Engineer: The target is a bacterial DUF488 domain-containing protein, and the site mixes arginines and lysines with leucines and aromatic rings. How does a minibinder satisfy those charges while covering the greasy surface between them?

Target sequence: MIKTKRIYDPPSPDDGERLLVMRLWPRGVRKDAIDRWEKELGPSTELLRAYRAGQIDWAEFARRYRAEMREKPELLAELAKRAARGTVTLLCGCEEESKCHRGLLKAMVEGLPPAEPA

Starting binder: SRRRGLSAEEAVAELVEEAFEEIGGDEAERIFKNYLRNGDIDPEAFEDPEIREFAREIRRELRRGGRRARRAFIEAMPEMMAILETEFRLPSG

Backbone model:
């Protein structure tokens, strides 16, 4: 299954495999808090710059983020396979799942065909 | 490793972004603070080999590019911190 969690929330045994889905490593996070850093599943720095500059709103950011992820179908398929074998928790910095890319990524992966078993 | 056809200021900006992506913002900031304190980077101040290698590469480009490279370094660090903050605090509409 896929779960999402804010990176600064306490780790739990229920998290399963802890995947950091940020382009840039967050401040104050130790490497041993993360099982895998999947930087390519974070938004590109180009997209982040456009958003920071006020050139695009959240709706357009979300559309462009989804487009970036659709260009990486192998990574989405691998994530779906991991989620079929156990719990995977997607981590980023935003306080709310519905207000960051980890929620968009979860929805995209859950919309894929059933993963092939190991 | 060498930057393909990049000016020293371009190489510095790229190295700073790579540092944020590879060793993280905290460690990249430590290299920057080392520079601010000393007017140059001292790679020997860093125990981790990956961090030390970034420190050496950035120092090489700063020495090569003079004032322009130093300006690029000073500008790139807060820009990358702001990009990290943007990614960390993404809102939904």
């Amino acid at each position: 299954m896929i779960k999402t969690k804010r990176i600064y929330d306490p780790p739990s045994p229920d998290d399963g495999e802890r995947l950091l889905v940020m382009r840039l490593w967050p401040r104050g996070v130790r490497k041993d808090a993360i099982d895998r850093w999947e930087k390519e599943l974070g938004p590109s720095t180009e997209l982040l710059r456009a958003y920071r500059a006020g050139q695009i709103d959240w709706a357009e950011f979300a559309r462009r983020y989804r487009a970036e992820m659709r260009e990486k179908p192998e990574l989405l398929a691998e994530l779906a396979k991991r989620a079929a074998r156990g719990t995977v928790t997607l981590l980023c910095g935003c306080e709310e799942e519905s207000k960051c890319h980890r929620g968009l990524l979860k929805a995209m992966v859950e919309g894929l065909p059933p993963a092939e078993p190991a | 490793s060498r930057r393909r056809g990049l000016s020293a200021e371009e190489a510095v900006a790229e190295l700073v972004e790579e540092a944020f992506e590879e060793i993280g913002g905290d460690e990249a900031e430590r290299i920057f603070k080392n520079y601010l304190r000393n007017g140059d980077i001292d790679p020997e101040a860093f125990e981790d080999p990956e961090i030390r290698e970034f420190a050496r590469e950035i120092r090489r480009e700063l020495r090569r590019g003079g004032r322009r490279a130093r300006r690029a370094f000073i500008e790139a660090m807060p820009e990358m911190m702001a990009i990290l903050e943007t990614e960390f605090r993404l809102p939904s509409g």

Analyst: Each round mutates the parent, the best binder so far, and is compared with it. All structures and binding outcomes here are computed, not measured.

Engineer: First comes E21→Y + P91→V. In helix 1, E21 has a backbone hydrogen bond with target K39, while P91, in the tail loop, grazes target Y51, W58 and K99. Is this likely to strengthen binding?

Analyst: No, it is predicted to weaken it. Y21 rests against target W37 and K39 without the hydrogen bond, and V91 lies against target W58 and K99. Binder L90 also gains contacts. The extra packing may not repay what the glutamate supplied. We keep the parent.

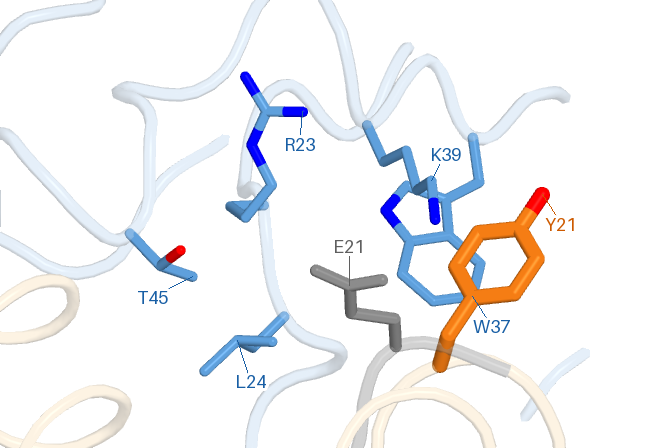
E21→Y near target W37 and K39, with the old side chain gray, the new one orange and target residues blue. In every panel, a dashed line is a polar contact in that particular model; the text follows the consensus of the predictions, so the two can differ.

Engineer: Next is E17→F + E22→Q, both in helix 1. E17 hydrogen-bonds to target T45 and forms a salt bridge with target R49; E22 forms one with target K39. Is this a stronger binder than the parent?

Analyst: No, weaker in the prediction. F17 only leans on target T45, Q22 brushes target W37, and binder E21 loses its backbone bond. Losing these polar links probably costs, though neither mutation is isolated.

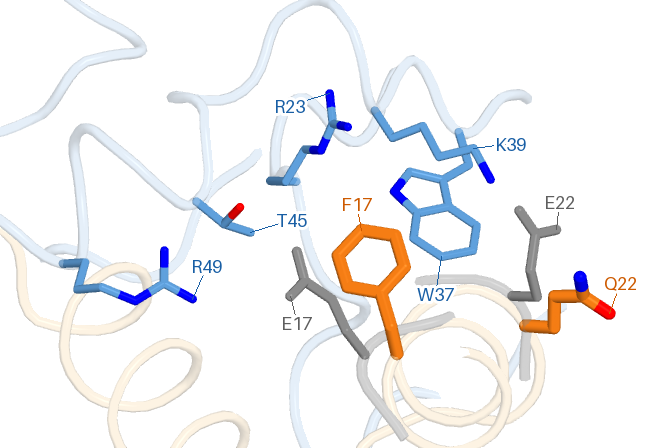
E17→F + E22→Q with target W37, K39, T45 and R49.

Engineer: Take F20→P + D26→R. F20, in helix 1, lightly touches target L24, W25 and W37. D26, in helix 2, pairs with target R27 and hydrogen-bonds to the backbone of target G28. Gain or loss?

Analyst: Seemingly a large loss, with no reliable modelled pose. Proline could disrupt the helix, and arginine would put a positive charge beside target R27. Either might suffice.

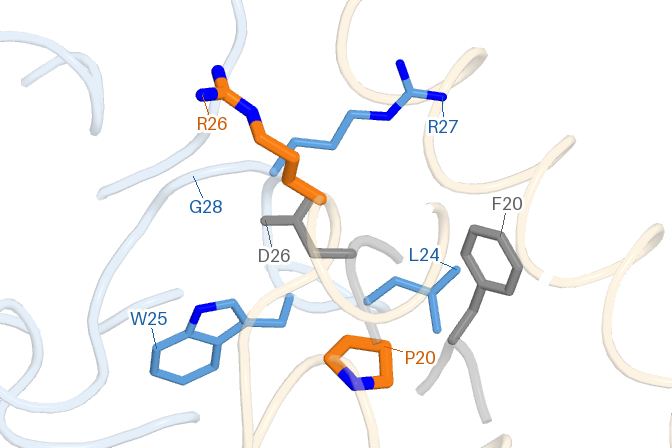
F20→P + D26→R with target L24, W25, R27 and G28.

Engineer: In helix 4, E87 sits against target M22, R23, P43 and L48, hydrogen-bonding to the backbone of R23 and L24. Is binding preserved with E87→I?

Analyst: No, predicted binding is reduced. I87 touches target M22 and H101, but its side chain cannot accept hydrogen bonds. Binder I83 also loses target L24, and binder F88 loses its backbone bond to target C94. The glutamate probably anchors this whole stretch.

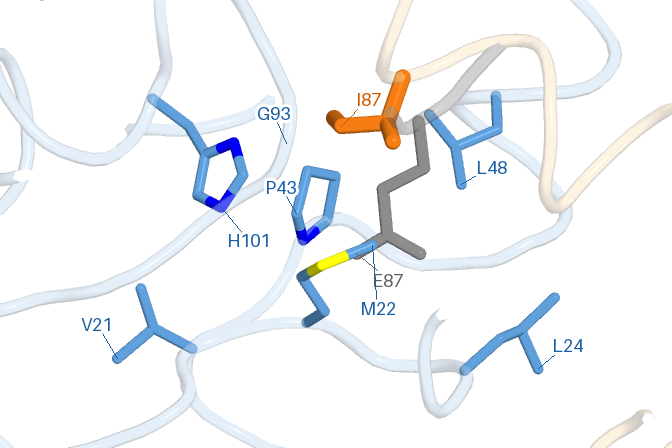
E87→I among target M22, L24, P43, L48 and H101.

Engineer: Back to P91, with its glancing contact on target Y51, W58 and K99. Tighter or looser after P91→L?

Analyst: Neither, really, by the prediction. L91 settles against target W58 and K99, as valine did, but packing at the tail seems to add little. The parent stays.

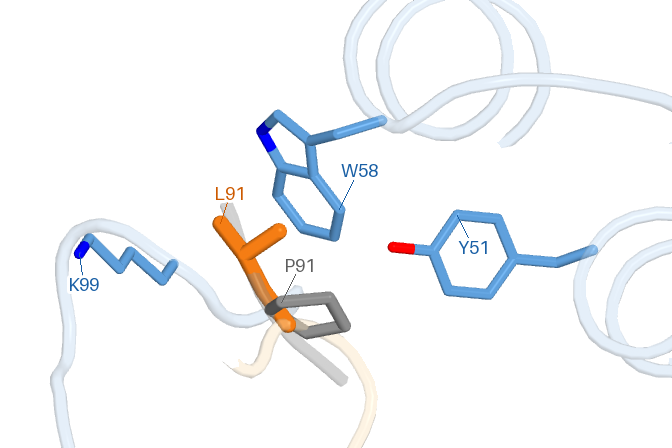
P91→L beside target Y51, W58 and K99.

Engineer: Now E87→D + G93→W. E87 holds the target backbone at R23 and L24, while binder G93, the last residue, has no lasting contact. What does this do to the strength of the complex?

Analyst: It is predicted to weaken it greatly, and the binder's placement becomes uncertain. The shorter acid may fit poorly, or the tryptophan may intrude; this pair cannot tell us which.

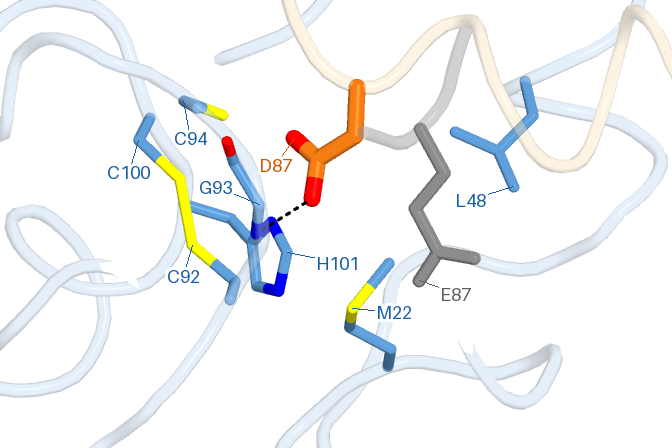
E87→D with target M22, L48, C94 and H101.

Engineer: F20 makes only light contact with target L24, W25 and W37. Is F20→M likely to strengthen binding?

Analyst: No, it probably weakens it sharply, leaving no dependable pose. Such faint contacts don't explain that. The ring may support the binder's own fold, which would also fit the proline result.

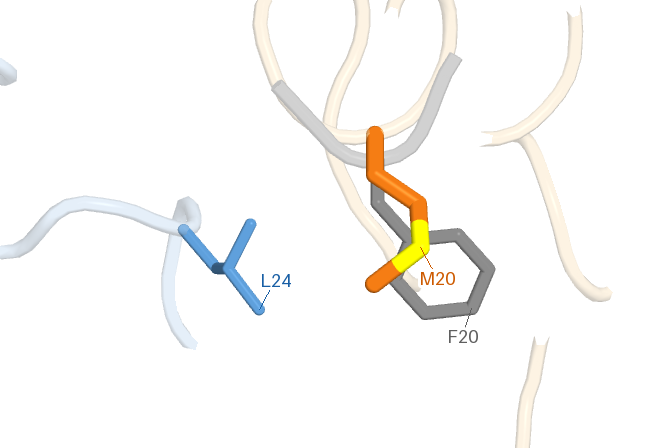
F20→M laid onto the parent's pose, near target L24.

Engineer: Consider L84→K + E87→I. In helix 4, L84 lies against target L24 and R27, and E87 bonds to the target backbone. Is this variant stronger than the parent?

Analyst: No, far weaker as modelled, with no settled placement. E87→I alone was less damaging, so the lysine appears to add harm, plausibly by placing positive charge between a leucine and an arginine.

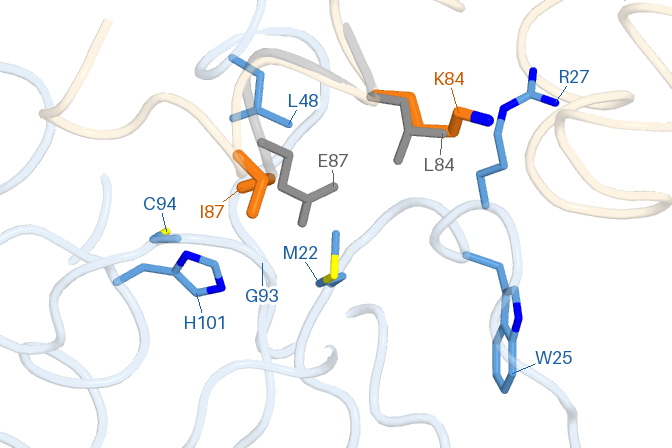
L84→K + E87→I with target M22, W25, R27 and L48.

Engineer: E21 has that backbone bond with target K39. Is E21→K a gain or a loss?

Analyst: A predicted loss. K21 keeps the bond and meets target R23, and binder I83 picks up target T45. With the bond intact, the likelier problem is replacing an acid with a base on a positively charged surface.

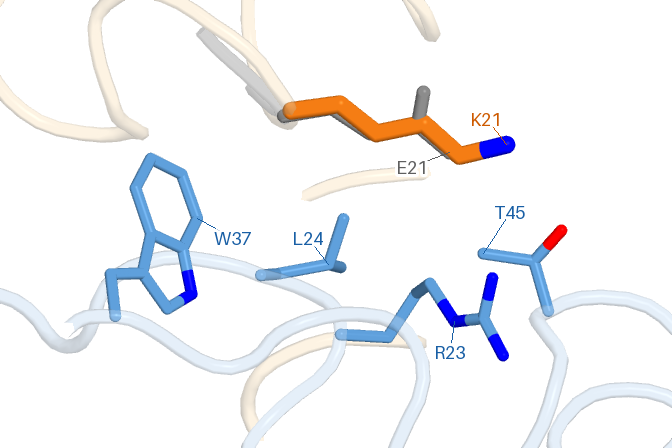
E21→K near target R23, L24, W37 and T45.

Engineer: Then E17→D + M80→I. E17 engages target T45 and R49, and M80, in helix 4, covers target L24. Is binding preserved?

Analyst: No, it is expected to fall steeply, and no convincing pose emerges. Aspartate shortens the reach, and isoleucine branches close to the backbone. Either shape change could spoil the fit, even with charge and greasiness retained.

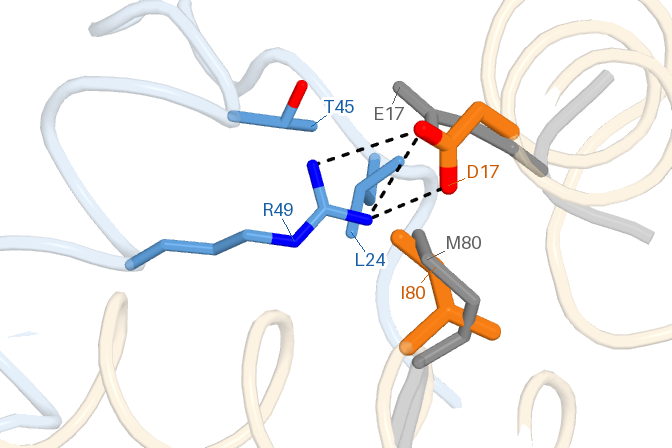
E17→D + M80→I with target L24, T45 and R49.

Engineer: In helix 2, E29 forms a salt bridge with target R27. In helix 4, I83 nestles against target L24, L48 and R49. Tighter or looser after E29→Q + I83→S?

Analyst: Much looser, says the prediction, which cannot place the binder with confidence. Serine would leave a hydrophobic patch underfilled and glutamine removes a charge pair, but their shares are unknown.

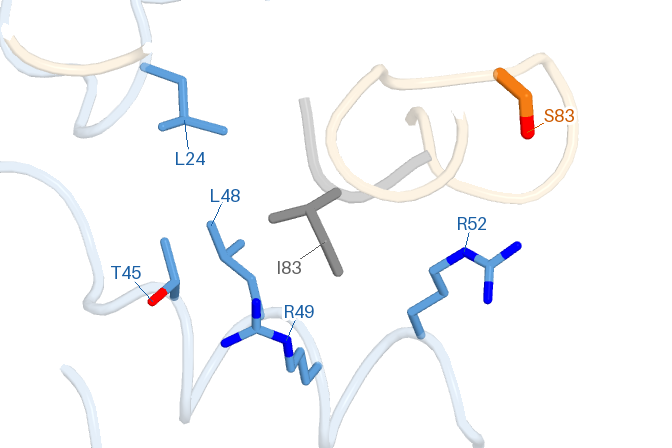
I83→S laid onto the parent's pose, with target L24, L48 and R49.

Engineer: L90, in the tail loop, sits against target Y51, F61 and C94. What does L90→E do to the complex?

Analyst: It weakens the modelled binding. E90 merely skims target K99, binder E87 loses target P43, and binder F88 loses its bond to target C94. That aromatic patch probably suits a hydrocarbon better than an acid. The starting design remains the parent.

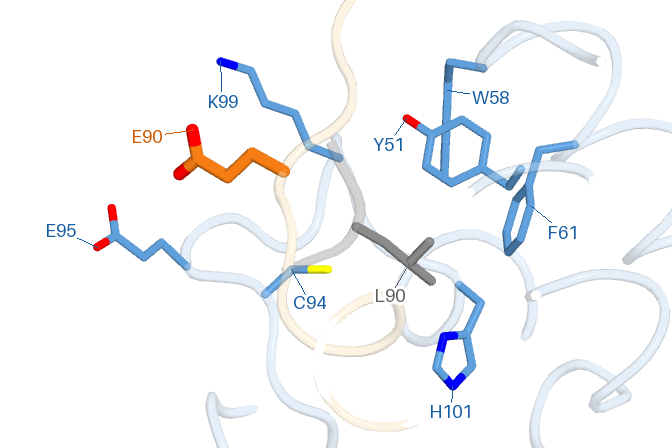
L90→E near target Y51, F61, C94 and K99.

Engineer: Next is E50→Q + F88→A. E50, in helix 3, has no persistent target contact. F88, in helix 4, touches target Y8, M22 and G93 and bonds backbone to backbone with target C94. Is this likely to strengthen binding?

Analyst: Yes, likely, and it becomes the parent. A88 keeps the backbone bond without the ring's packing, and Q50 stays clear of the target. Perhaps the ring was crowded, but the contacts don't explain the gain, and neither mutation can take sole credit.

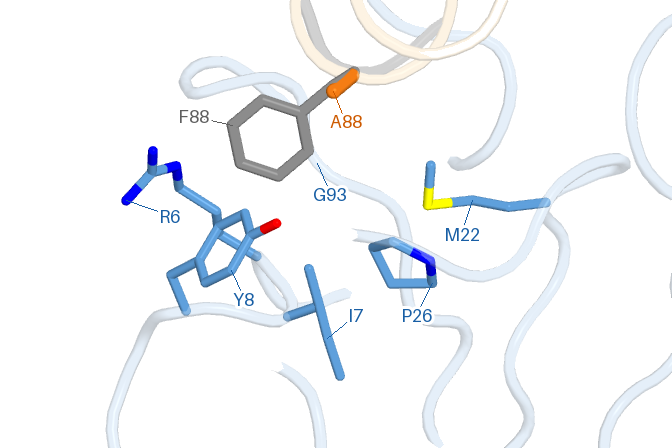
F88→A near target Y8, M22 and G93.

Engineer: E17 has its hydrogen bond to target T45 and salt bridge to target R49. Is E17→Q stronger than this parent?

Analyst: Yes, predicted stronger, so it carries forward. Q17 rests on target T45 and hydrogen-bonds to target E46 and R49. Binder E21 gains a hydrogen bond to T45, and binder M80 and I83 close onto it. A neutral amide may suit a spot flanked by both charges, offering reach that aspartate lacks and hydrogen bonds that phenylalanine cannot make.

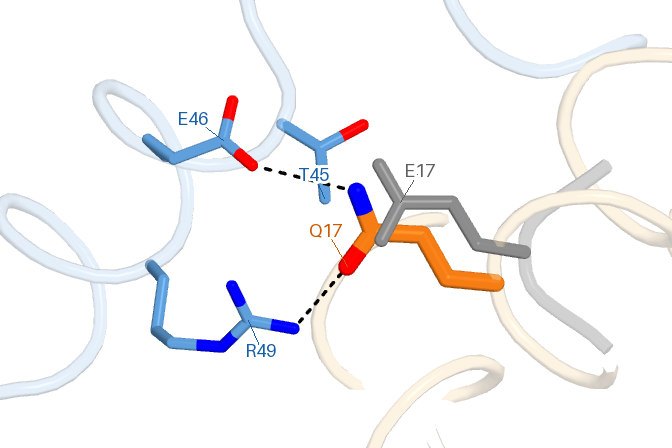
E17→Q with target T45, E46 and R49.

Engineer: Now E21→L + E87→D. E21 touches target L24 and bonds with target K39 and T45; E87 still holds the target backbone at R23 and L24. Gain or loss?

Analyst: A large predicted loss, so the parent stays. L21 meets target R23 and L24 and keeps the K39 bond, but not the one to T45. D87 keeps the backbone bonds yet loses packing against target R23 and P43. Binder Q17 and M80 also slip off T45. Both changes may loosen the fit, and their effects aren't separable.

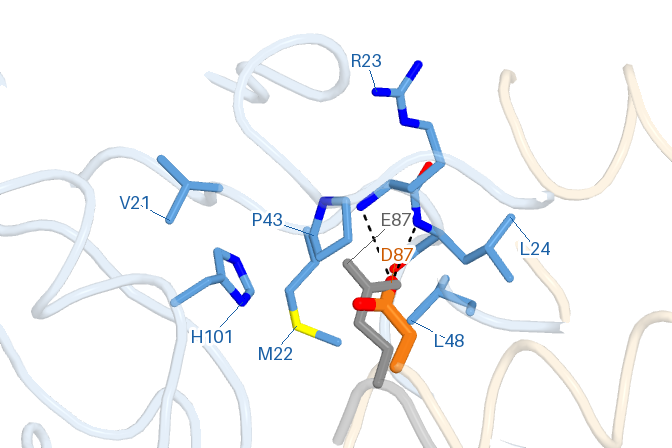
E87→D among target M22, R23, L24, P43 and L48.

Engineer: Take E22→N + L84→M. E22 forms a salt bridge with target K39, and L84 lies on target L24 and R27. Is binding preserved?

Analyst: Preserved and improved, in the prediction, giving a new parent. N22 hydrogen-bonds to target K39, and M84 keeps the leucine's partners. Binder E85 gains a salt bridge with target R27, while binder M81 lets go of it. Flexible, uncharged methionine may accommodate that arginine as lysine could not, though the gain belongs to the pair.

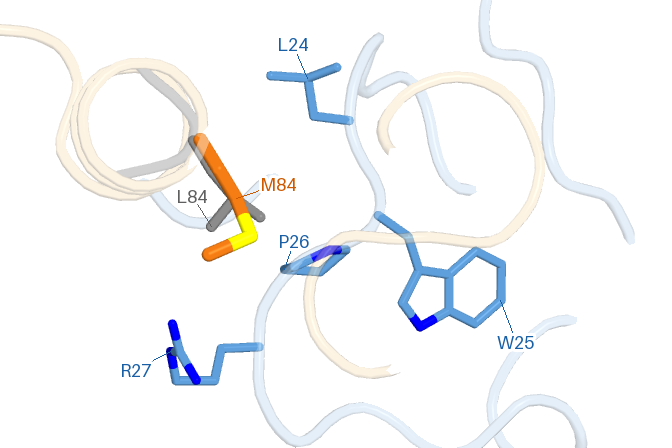
L84→M beside target L24, W25, P26 and R27.

Engineer: Which design comes out best overall?

Analyst: That one, carrying E17→Q + E22→N + E50→Q + L84→M + F88→A. It is predicted to bind far better than the start, with a confidently modelled interface.

Final binder: SRRRGLSAEEAVAELVQEAFENIGGDEAERIFKNYLRNGDIDPEAFEDPQIREFAREIRRELRRGGRRARRAFIEAMPEMMAIMETEARLPSG

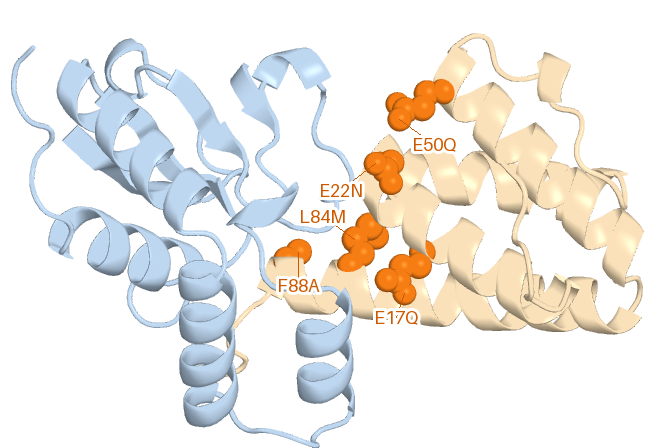
The final complex, with the target pale blue, the binder pale orange and the side chains that differ from the start as orange spheres.

Engineer: So what does this target want from a binder?

Analyst: The predictions favor an interface built around binder helix 4, with glutamate at 87 gripping the target backbone at R23 and L24. Hydrophobic side chains at binder 80, 83 and 84 cover target L24, and leucine at 90 meets target Y51 and F61. At 88, alanine is enough to keep the backbone bond.

In helix 1, they favor glutamine at 17, phenylalanine at 20 and glutamate at 21, with asparagine accepted at 22. Acids at binder 26, 29 and 85 pair with target R27, and one at 79 with target R49, though none is tested alone.

They argue against positive charge at binder 21 or 84, an acid at 90, and replacing F20 or E87. Shortening side chains at 17 or 83 is also suspect, though seen only in paired mutations.